User: The target is a diguanylate cyclase from Hyphomicrobiales.

Target sequence: MPSHLDPFAAALHEEERKRLGLSETEIVELATAFRRFGFWRLDLGSGLFFASREIFEIFGMPFTEGPMNLIEVTSKIHPEDLAILMETFERSSSQRLGYHNTYRVRQETGYKLVRSVAKYRDKPESDAGEIVGITYECLDSWQPVTFSDD

Starting minibinder: DDEEDAILRFFKRNPKALINQFRYTLEAAAAKRAAGDPDPPPDDQIRIIKRMLRRLAKEMDYDDDEGQDEIRELDDLADEILAQ

A model of the two together, with the target as the first chain:
Amino acid sequence: MPSHLDPFAAALHEEERKRLGLSETEIVELATAFRRFGFWRLDLGSGLFFASREIFEIFGMPFTEGPMNLIEVTSKIHPEDLAILMETFERSSSQRLGYHNTYRVRQETGYKLVRSVAKYRDKPESDAGEIVGITYECLDSWQPVTFSDD
Amino acid sequence: DDEEDAILRFFKRNPKALINQFRYTLEAAAAKRAAGDPDPPPDDQIRIIKRMLRRLAKEMDYDDDEGQDEIRELDDLADEILAQ
């Protein structure tokens, strides 16, 4: 019984979405509802990391419209998770891979669990590409459900 | 220390990207201090960047004159910020 996911197969099912009468906007609204959910972009040529307001909130950082402060962001990540996370970024950039990971982010007391899903994408006018992604807090604590286990 | 090592390892193949990240961070810090921000960036953060710039200069190819010049300029900017 296969239990694997095509990581980006959802884009291939546009006809099913339309058959059910759902817009792309409605899918995004539903997928991002009821949790802190943000978007980000790492420009591999410049090294600059840009993020939506929610990413700053997740990392407990004051919002800026400019790039995120790399030193501050990495200081919020649990030390045991940081090396693996940075290795994941390196592999994604060098091998042009999509990825997902779960890691601990510091909060006022202890750590919270967050999940990132990201992919590599080319830039038409640059030899370097970028990594784009989403990050959200794992907030299922009052309804622990395990349905997708194989 | 382990955080600095992880960052430097990630940028090993593109050290100019790290230089650029530090430039933006230092320039933003200088601008906030010049504007009289009541909660300026902490000196410890600037000192971490300064230390990492020094490590980067030692590990980069001395042939990269532009990169070495840029590191020197950023080190000077960090000193200027810390002197405030």
């Amino acid at each position: 019984m296969p239990s694997h996911l095509d990581p980006f197969a959802a884009a291939l099912h546009e006809e099913e979405r339309k058959r059910l009468g759902l817009s792309e906007t409605e899918i995004v609204e539903l997928a991002t509802a009821f949790r802190r959910f943000g978007f980000w972009r790492l420009d591999l040529g410049s090294g600059l990391f840009f993020a939506s307001r929610e990413i700053f909130e997740i990392f407990g950082m004051p919002f800026t419209e400019g790039p995120m402060n790399l030193i501050e962001v990495t200081s919020k990540i649990h030390p045991e998770d940081l090396a693996i996370l940075m290795e994941t970024f390196e592999r994604s950039s060098s091998q042009r891979l999509g990825y997902h990971n779960t890691y601990r982010v510091r909060q006022e007391t202890g750590y919270k669990l967050v999940r990132s899903v990201a992919k590599y994408r080319d830039k038409p006018e640059s030899d370097a590409g970028e990594i784009v992604g989403i990050t959200y807090e794992c907030l299922d604590s009052w309804q622990p459900v395990t349905f997708s286990d194989d | 220390d382990d955080e600095e090592d992880a960052i430097l390892r990630f940028f090993k193949r593109n050290p100019k990207a790290l230089i650029n990240q530090f430039r933006y961070t230092l320039e933003a810090a200088a601008a906030k201090r010049a504007a009289g921000d009541p909660d300026p960036p902490p000196d410890d953060q600037i000192r971490i960047i300064k230390r990492m710039l020094r490590r980067l200069a030692k590990e980069m190819d001395y042939d990269d004159d532009e990169g070495q010049d840029e590191i020197r300029e950023l080190d000077d900017l960090a000193d200027e910020i810390l002197a405030q």

Model: All structures and outcomes here come from prediction, and none has been measured.

User: What does A17F do to the binder in the first trial?

Model: Predicted affinity is far lower. A17, in the binder's second helix, lightly brushes the target's L44, G45, S46 and G47. With phenylalanine there, the binder cannot be placed reliably, which suggests that a ring has no room so close to this stretch of backbone. The starting design remains the template, the best so far, on which the next trial builds.

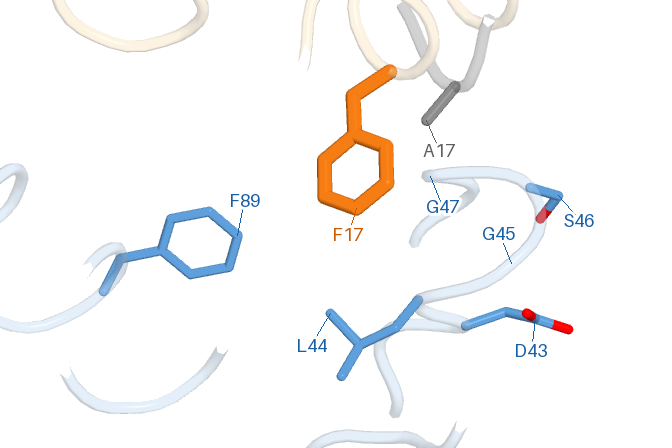
A17F beside target residues D43 to G47 and F89, with the old side chain in gray, the new one in orange and the target's residues in blue. These views use one predicted model apiece and draw its polar contacts as dashes; the description keeps to bonds found in a majority of the models.

User: How about F10Y+N14Q+Y24W?

Model: That variant is far inferior by the score and is dropped. In the template, first-helix F10 rests against the target's L42, M86, F89 and E90, loop residue N14 hydrogen-bonds to the backbone of target L44, and second-helix Y24 lies against target P67. All three side chains grow, so crowding is plausible, but the variant's position is too uncertain to show which substitution is responsible.

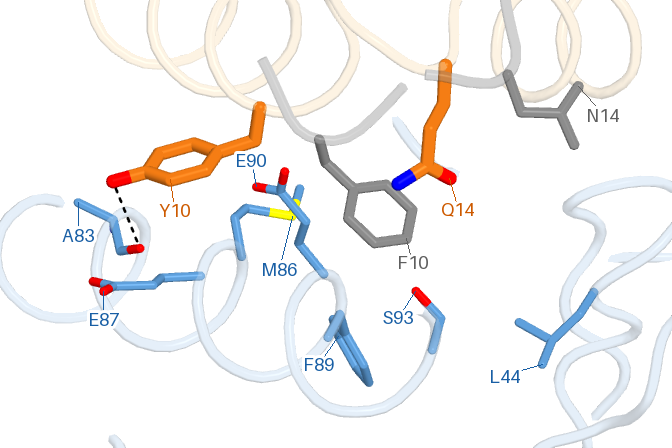
F10Y and N14Q with target residues including L44, M86, F89 and E90.

User: And I48S?

Model: It lowers predicted affinity, so the template keeps I48. This third-helix isoleucine covers the target's I71, whereas serine makes no lasting contact. Binder R13 gains a hydrogen bond to target S94, but that apparently does not make up for the lost hydrophobic cover.

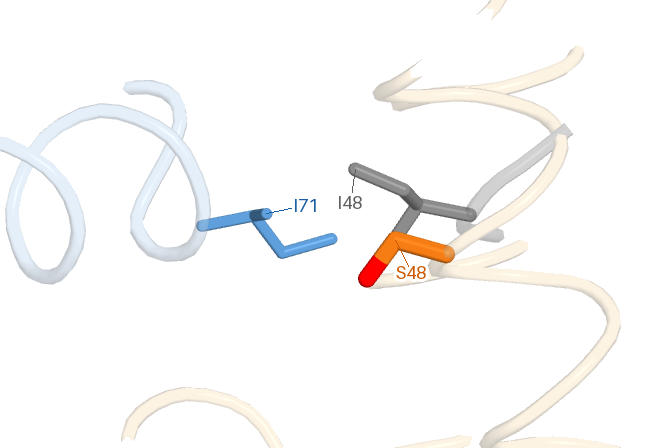
I48S next to the target's I71.

User: What happens with E3Q?

Model: The variant is superior by the score and becomes the template. E3, in the first helix, hydrogen-bonds to the target's T74 and the backbone of S75, and leans on T74 and L82. Glutamine keeps the T74 bond and L82 contact, but takes the backbone of target I71 as its other partner. Binder I7 also meets target L70. A neutral amide can donate a hydrogen bond to a backbone carbonyl, which glutamate normally cannot, and probably suits this partly hydrophobic spot better.

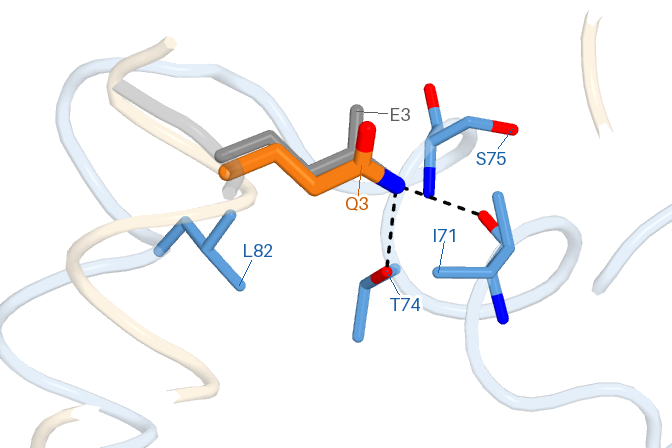
E3Q among the target's I71, T74, S75 and L82.

User: How does F10A+Y24M+Q45F compare?

Model: Predicted affinity falls steeply, and none of these is kept. A10 still reaches the target's M86 and F89 but loses L42 and E90. M24 retains target P67 and exchanges L48 for N69. In the third helix, F45 touches target I71 but cannot make Q45's hydrogen bond to target N69. Binder Q3 also loses its bonds to target I71 and T74. The damage is widespread, and no single substitution can be blamed.

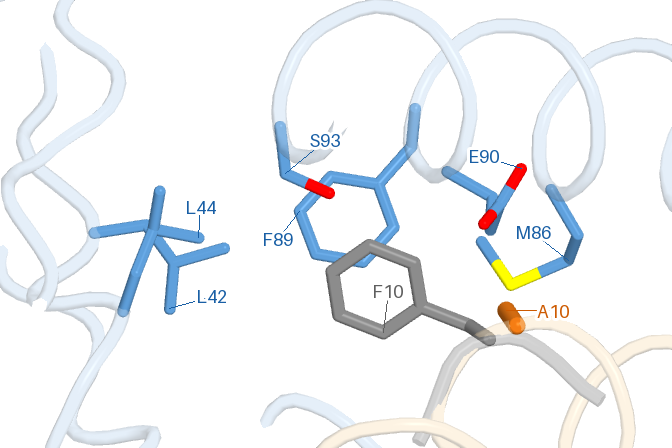
F10A with the target's L42, L44, M86, F89, E90 and S93.

User: What about Q21M?

Model: This raises predicted affinity, and M21 joins the template. In the second helix, Q21 hydrogen-bonds to the backbone of target G47 and touches L70. Methionine gives up the bond and nestles against the target's G47, L70 and I71. Binder I7 and F11 lose contact with target L70, and binder F22 with target I71, while binder Q3 gains contact with target S75. A flexible, nonpolar chain seems to fit between these hydrophobic residues better than an amide does.

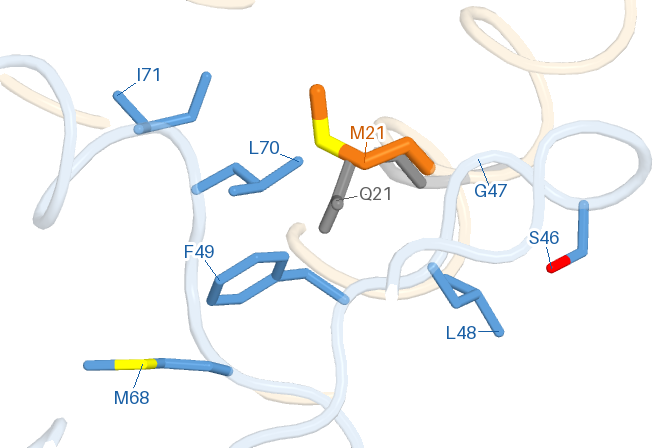
Q21M with nearby target residues, including G47, L70 and I71.

User: Does Y24H change anything?

Model: It is about level by the score, so Y24 stays. Tyrosine lies against the target's L48 and P67, while the smaller histidine ring keeps only L48. The P67 contact seems to add little here.

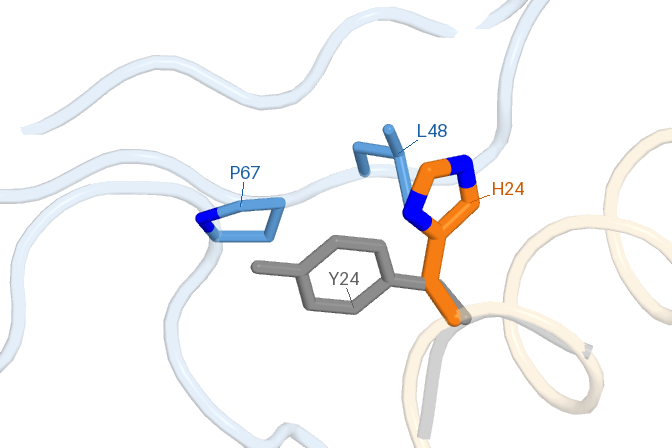
Y24H beside the target's L48 and P67.

User: And the combination K12R+Y24H+A30L?

Model: Predicted affinity is essentially unchanged, as is the template. K12, in the loop after the first helix, only grazes the target's E90, whereas arginine lies against it and forms a salt bridge. H24 this time touches both target L48 and P67. Second-helix position 30 has no consistent target contact as alanine or leucine. The new charge pair brings no net benefit, perhaps because water competes for it.

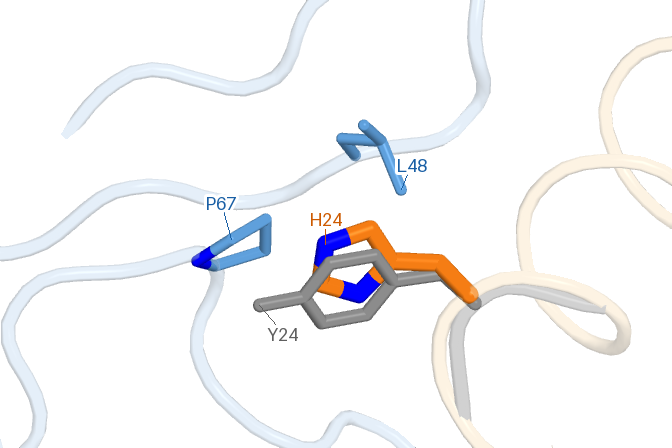
Y24H, from the combined variant, with the target's L48 and P67.

User: What comes of F22L+K32M+I48Q?

Model: Together they are superior by the score, and all three enter the template. Their own contacts do little to explain it. Binder positions 22 and 48 only skim the target's I71, both before and after, and second-helix position 32 loses a faint contact with target T64. The gains appear elsewhere in the third helix, where Q45 adds a hydrogen bond to target E72 and M52 settles against target I71.

That helix may sit more favorably, though no one substitution can take the credit. Unlike in the I48S trial, I48 is already only in marginal contact, which may be why it can be replaced.

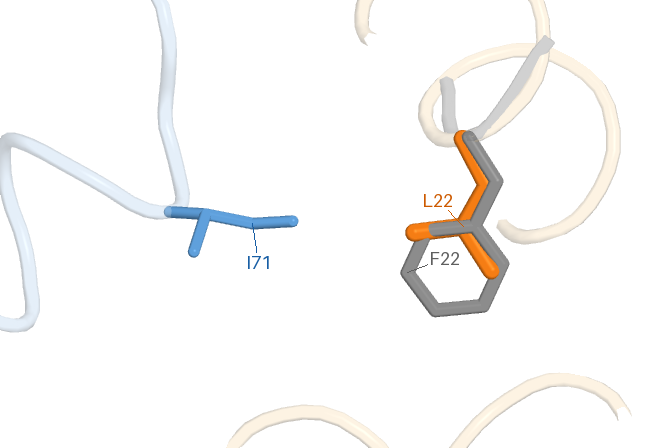
F22L near the target's I71.

User: What is the effect of R13Y?

Model: There is no appreciable change in predicted affinity, and R13 is retained. This loop arginine forms a salt bridge with the target's E90 and a hydrogen bond to S94. Tyrosine makes neither and only brushes E90, so these polar links appear dispensable.

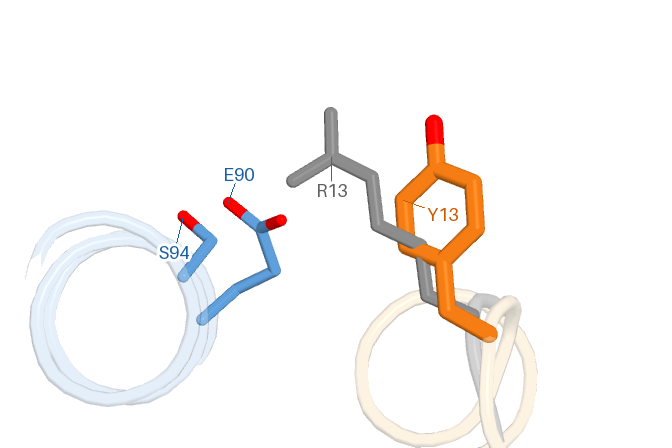
R13Y with the target's E90 and S94.

User: How does Q45R fare?

Model: It is far inferior by the score, and Q45 stays. Glutamine hydrogen-bonds to the target's N69 and E72 while resting on I71. Arginine keeps the I71 contact and forms a salt bridge with E72, but loses N69. The site probably needs the amide's particular reach and bonding geometry, for which an opposite charge is a poor replacement.

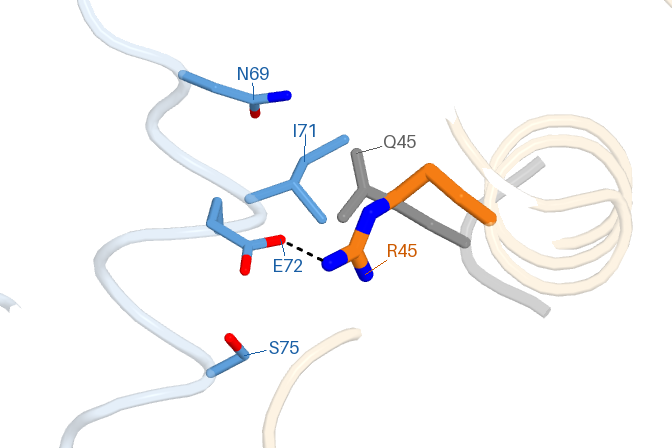
Q45R among the target's N69, I71, E72 and S75.

User: What about K12R+A34K+Q68R?

Model: The variant and the template are about equal by the score, so nothing is carried forward. R12 again pairs with the target's E90, where K12 has no persistent contact. Binder positions 34 and 68, in the second and fourth helices, do not engage the target before or after. Extra positive charge at these sites seems to matter little.

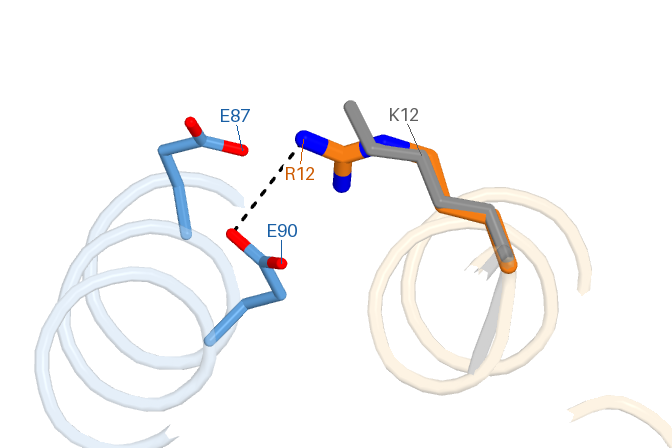
K12R near the target's E87 and E90.

User: And K12R+A17G+Q45V?

Model: Predicted affinity is much lower, and the set is discarded. R12 makes its usual salt bridge with target E90. G17 keeps only faint contact with target S46 and G47, no longer reaching L44 and G45. V45 cannot hydrogen-bond to target N69 or E72 and scarcely meets I71. Binder M21 and Y24 also lose target G47 and L48, respectively.

Since K12R is tolerated in other combinations, the likelier causes are the missing amide at 45 or the glycine, which tends to loosen a helix. This trial cannot separate them.

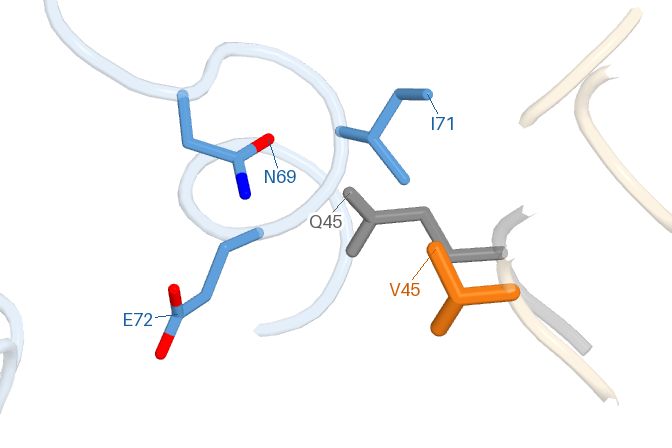
Q45V with the target's N69, I71 and E72.

User: What does F10H do?

Model: By the score it is far inferior, so the template keeps F10. Histidine holds on to the target's M86 and F89 but loses L42 and E90, as alanine did. Binder M21 also loses target G47 and binder Q45 its bond to target E72, although binder Y24 gains a bond to the backbone of target P67. This lone substitution suggests that the largely hydrophobic patch needs a full-sized nonpolar ring, consistent with the results for the combinations containing alanine or tyrosine.

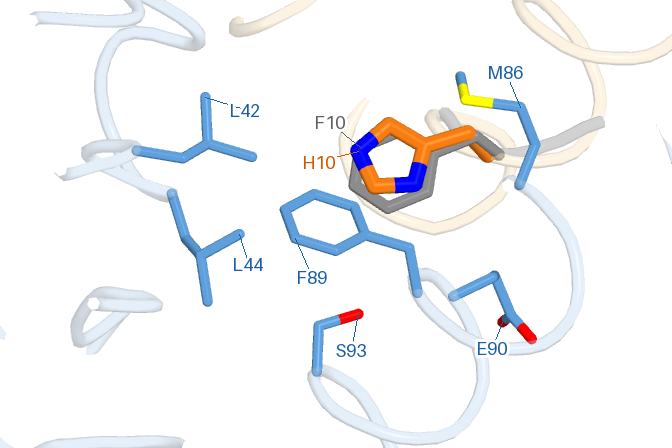
F10H against the target's L42, L44, M86, F89, E90 and S93.

User: How about M21Y?

Model: Predicted affinity drops sharply, and M21 remains. Tyrosine hydrogen-bonds to the target's N69 and the backbone of L70 and still touches L70, but gives up methionine's contacts with G47 and I71. Other binder residues shift too: Q3 leaves target L82, F10 leaves target E90, and N20 moves its backbone bond from target S46 to G45. The rigid ring probably disturbs the fit. Both glutamine and tyrosine offer hydrogen bonds here, yet methionine is favored over each.

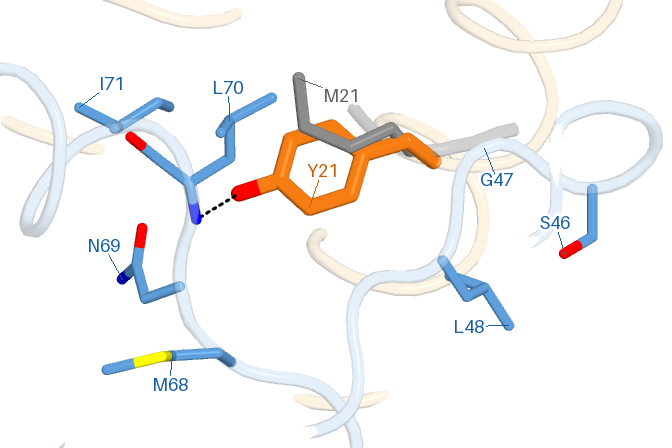
M21Y with target residues including G47, N69, L70 and I71.

User: And F11M?

Model: It is comparable by the score, which leaves F11 in place. In the current template, this first-helix phenylalanine contacts the target's G47 and L70, while methionine keeps only G47. Binder F10 loses contact with target E90, and binder R13 leans on target S94. An aromatic ring does not appear essential at 11.

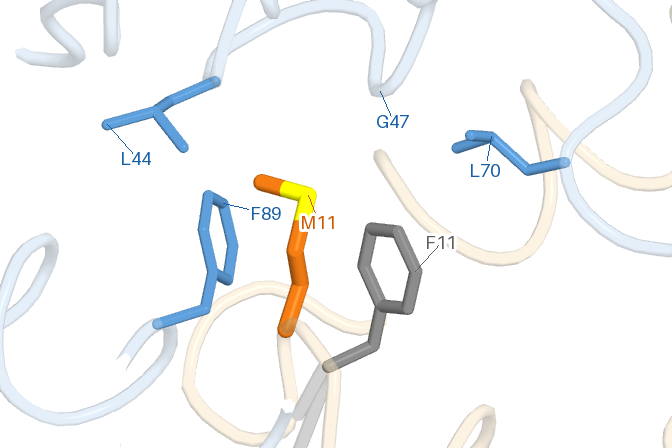
F11M beside the target's L44, G47, L70 and F89.

User: What happens with R13K+Y24H+D76R?

Model: Predicted affinity holds about steady, and the template is unchanged. K13 loses arginine's links to the target's E90 and S94, and H24 keeps target L48 but not P67. Fourth-helix position 76 has no regular target contact with either charge. This agrees with the tolerance already seen at binder positions 13 and 24.

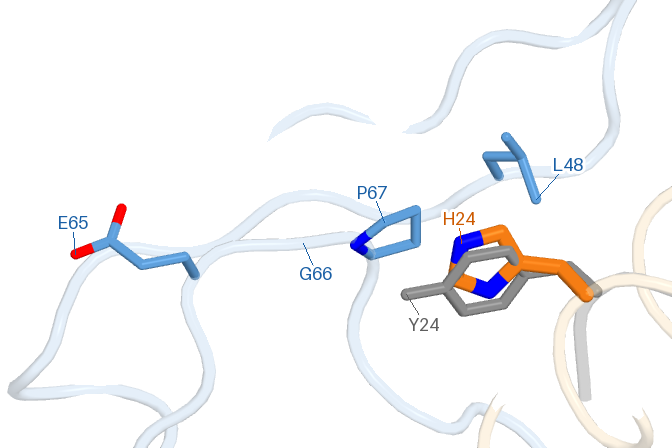
Y24H with the target's L48, E65, G66 and P67.

User: How does M52R compare?

Model: It is inferior by the score, by a wide margin, and is not adopted. M52 lies against the target's I71, which arginine hardly reaches. Binder Q3 also loses its hydrogen bonds to target T74 and the I71 backbone. A charged group is probably a poor cover for isoleucine, and the disturbance seems to spread to the first helix.

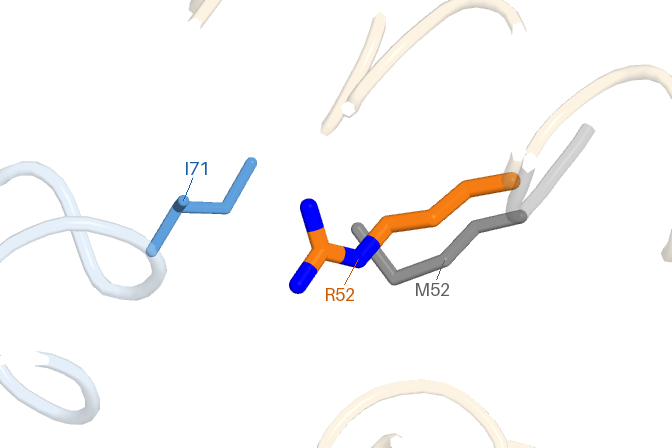
M52R next to the target's I71.

User: What about F11M+N20S+Q45K?

Model: Predicted affinity is far lower, so the template stands. No dependable binding arrangement emerges, leaving the new contacts unknown. In the template, F11 meets the target's G47 and L70, second-helix N20 bonds to the backbone of target S46, and Q45 bonds to target N69 and E72. F11M alone is tolerated, so suspicion falls on the other two. Q45K fits the pattern at that position, but N20S may contribute.

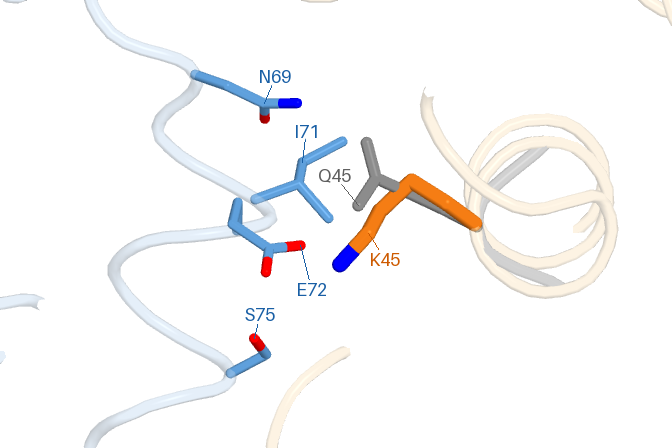
Q45K, with the variant laid onto the template's pose, near the target's N69, I71, E72 and S75.

User: Which design is best overall?

Model: The one carrying E3Q+Q21M+F22L+K32M+I48Q. It is far superior to the start by the score, and its interface is predicted with confidence.

Its sequence is: DDQEDAILRFFKRNPKALINMLRYTLEAAAAMRAAGDPDPPPDDQIRQIKRMLRRLAKEMDYDDDEGQDEIRELDDLADEILAQ

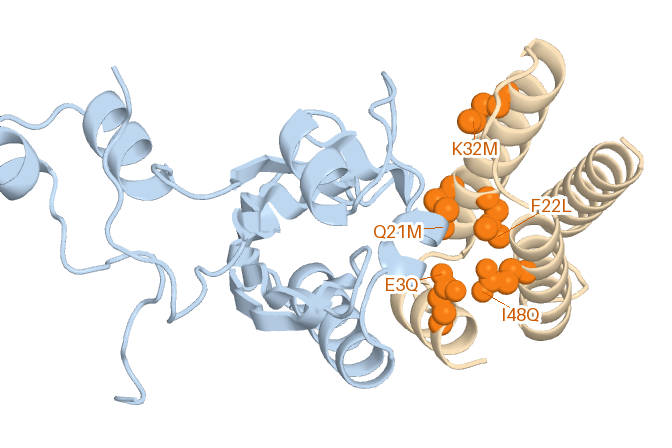
The whole final complex, with the target in pale blue, the binder in pale orange and the side chains that differ from the start as orange spheres.

User: What does this target want from a binder?

Model: The predictions favor nonpolar cover on two target patches. Binder F10 covers L42, M86 and F89, with binder A6 nearby on L82 and M86. Flexible binder M21 fits against G47, L70 and I71, and binder I49 and M52 add cover on I71.

Around these patches, they favor neutral amides: binder Q3 for target T74 and the I71 backbone, and binder Q45 for target N69 and E72. Binder N14 and N20 bond to the backbone of target L44 and S46, though neither is tested alone.

On the binder, the predictions argue against a bulky ring at 17 or 21, a smaller or more polar residue at 10, arginine at 52, and replacing Q45. Serine at 48 is unfavorable where isoleucine covers target I71. Positions 11, 13 and 24 tolerate some variation, and an extra salt bridge to target E90 brings no predicted gain in affinity.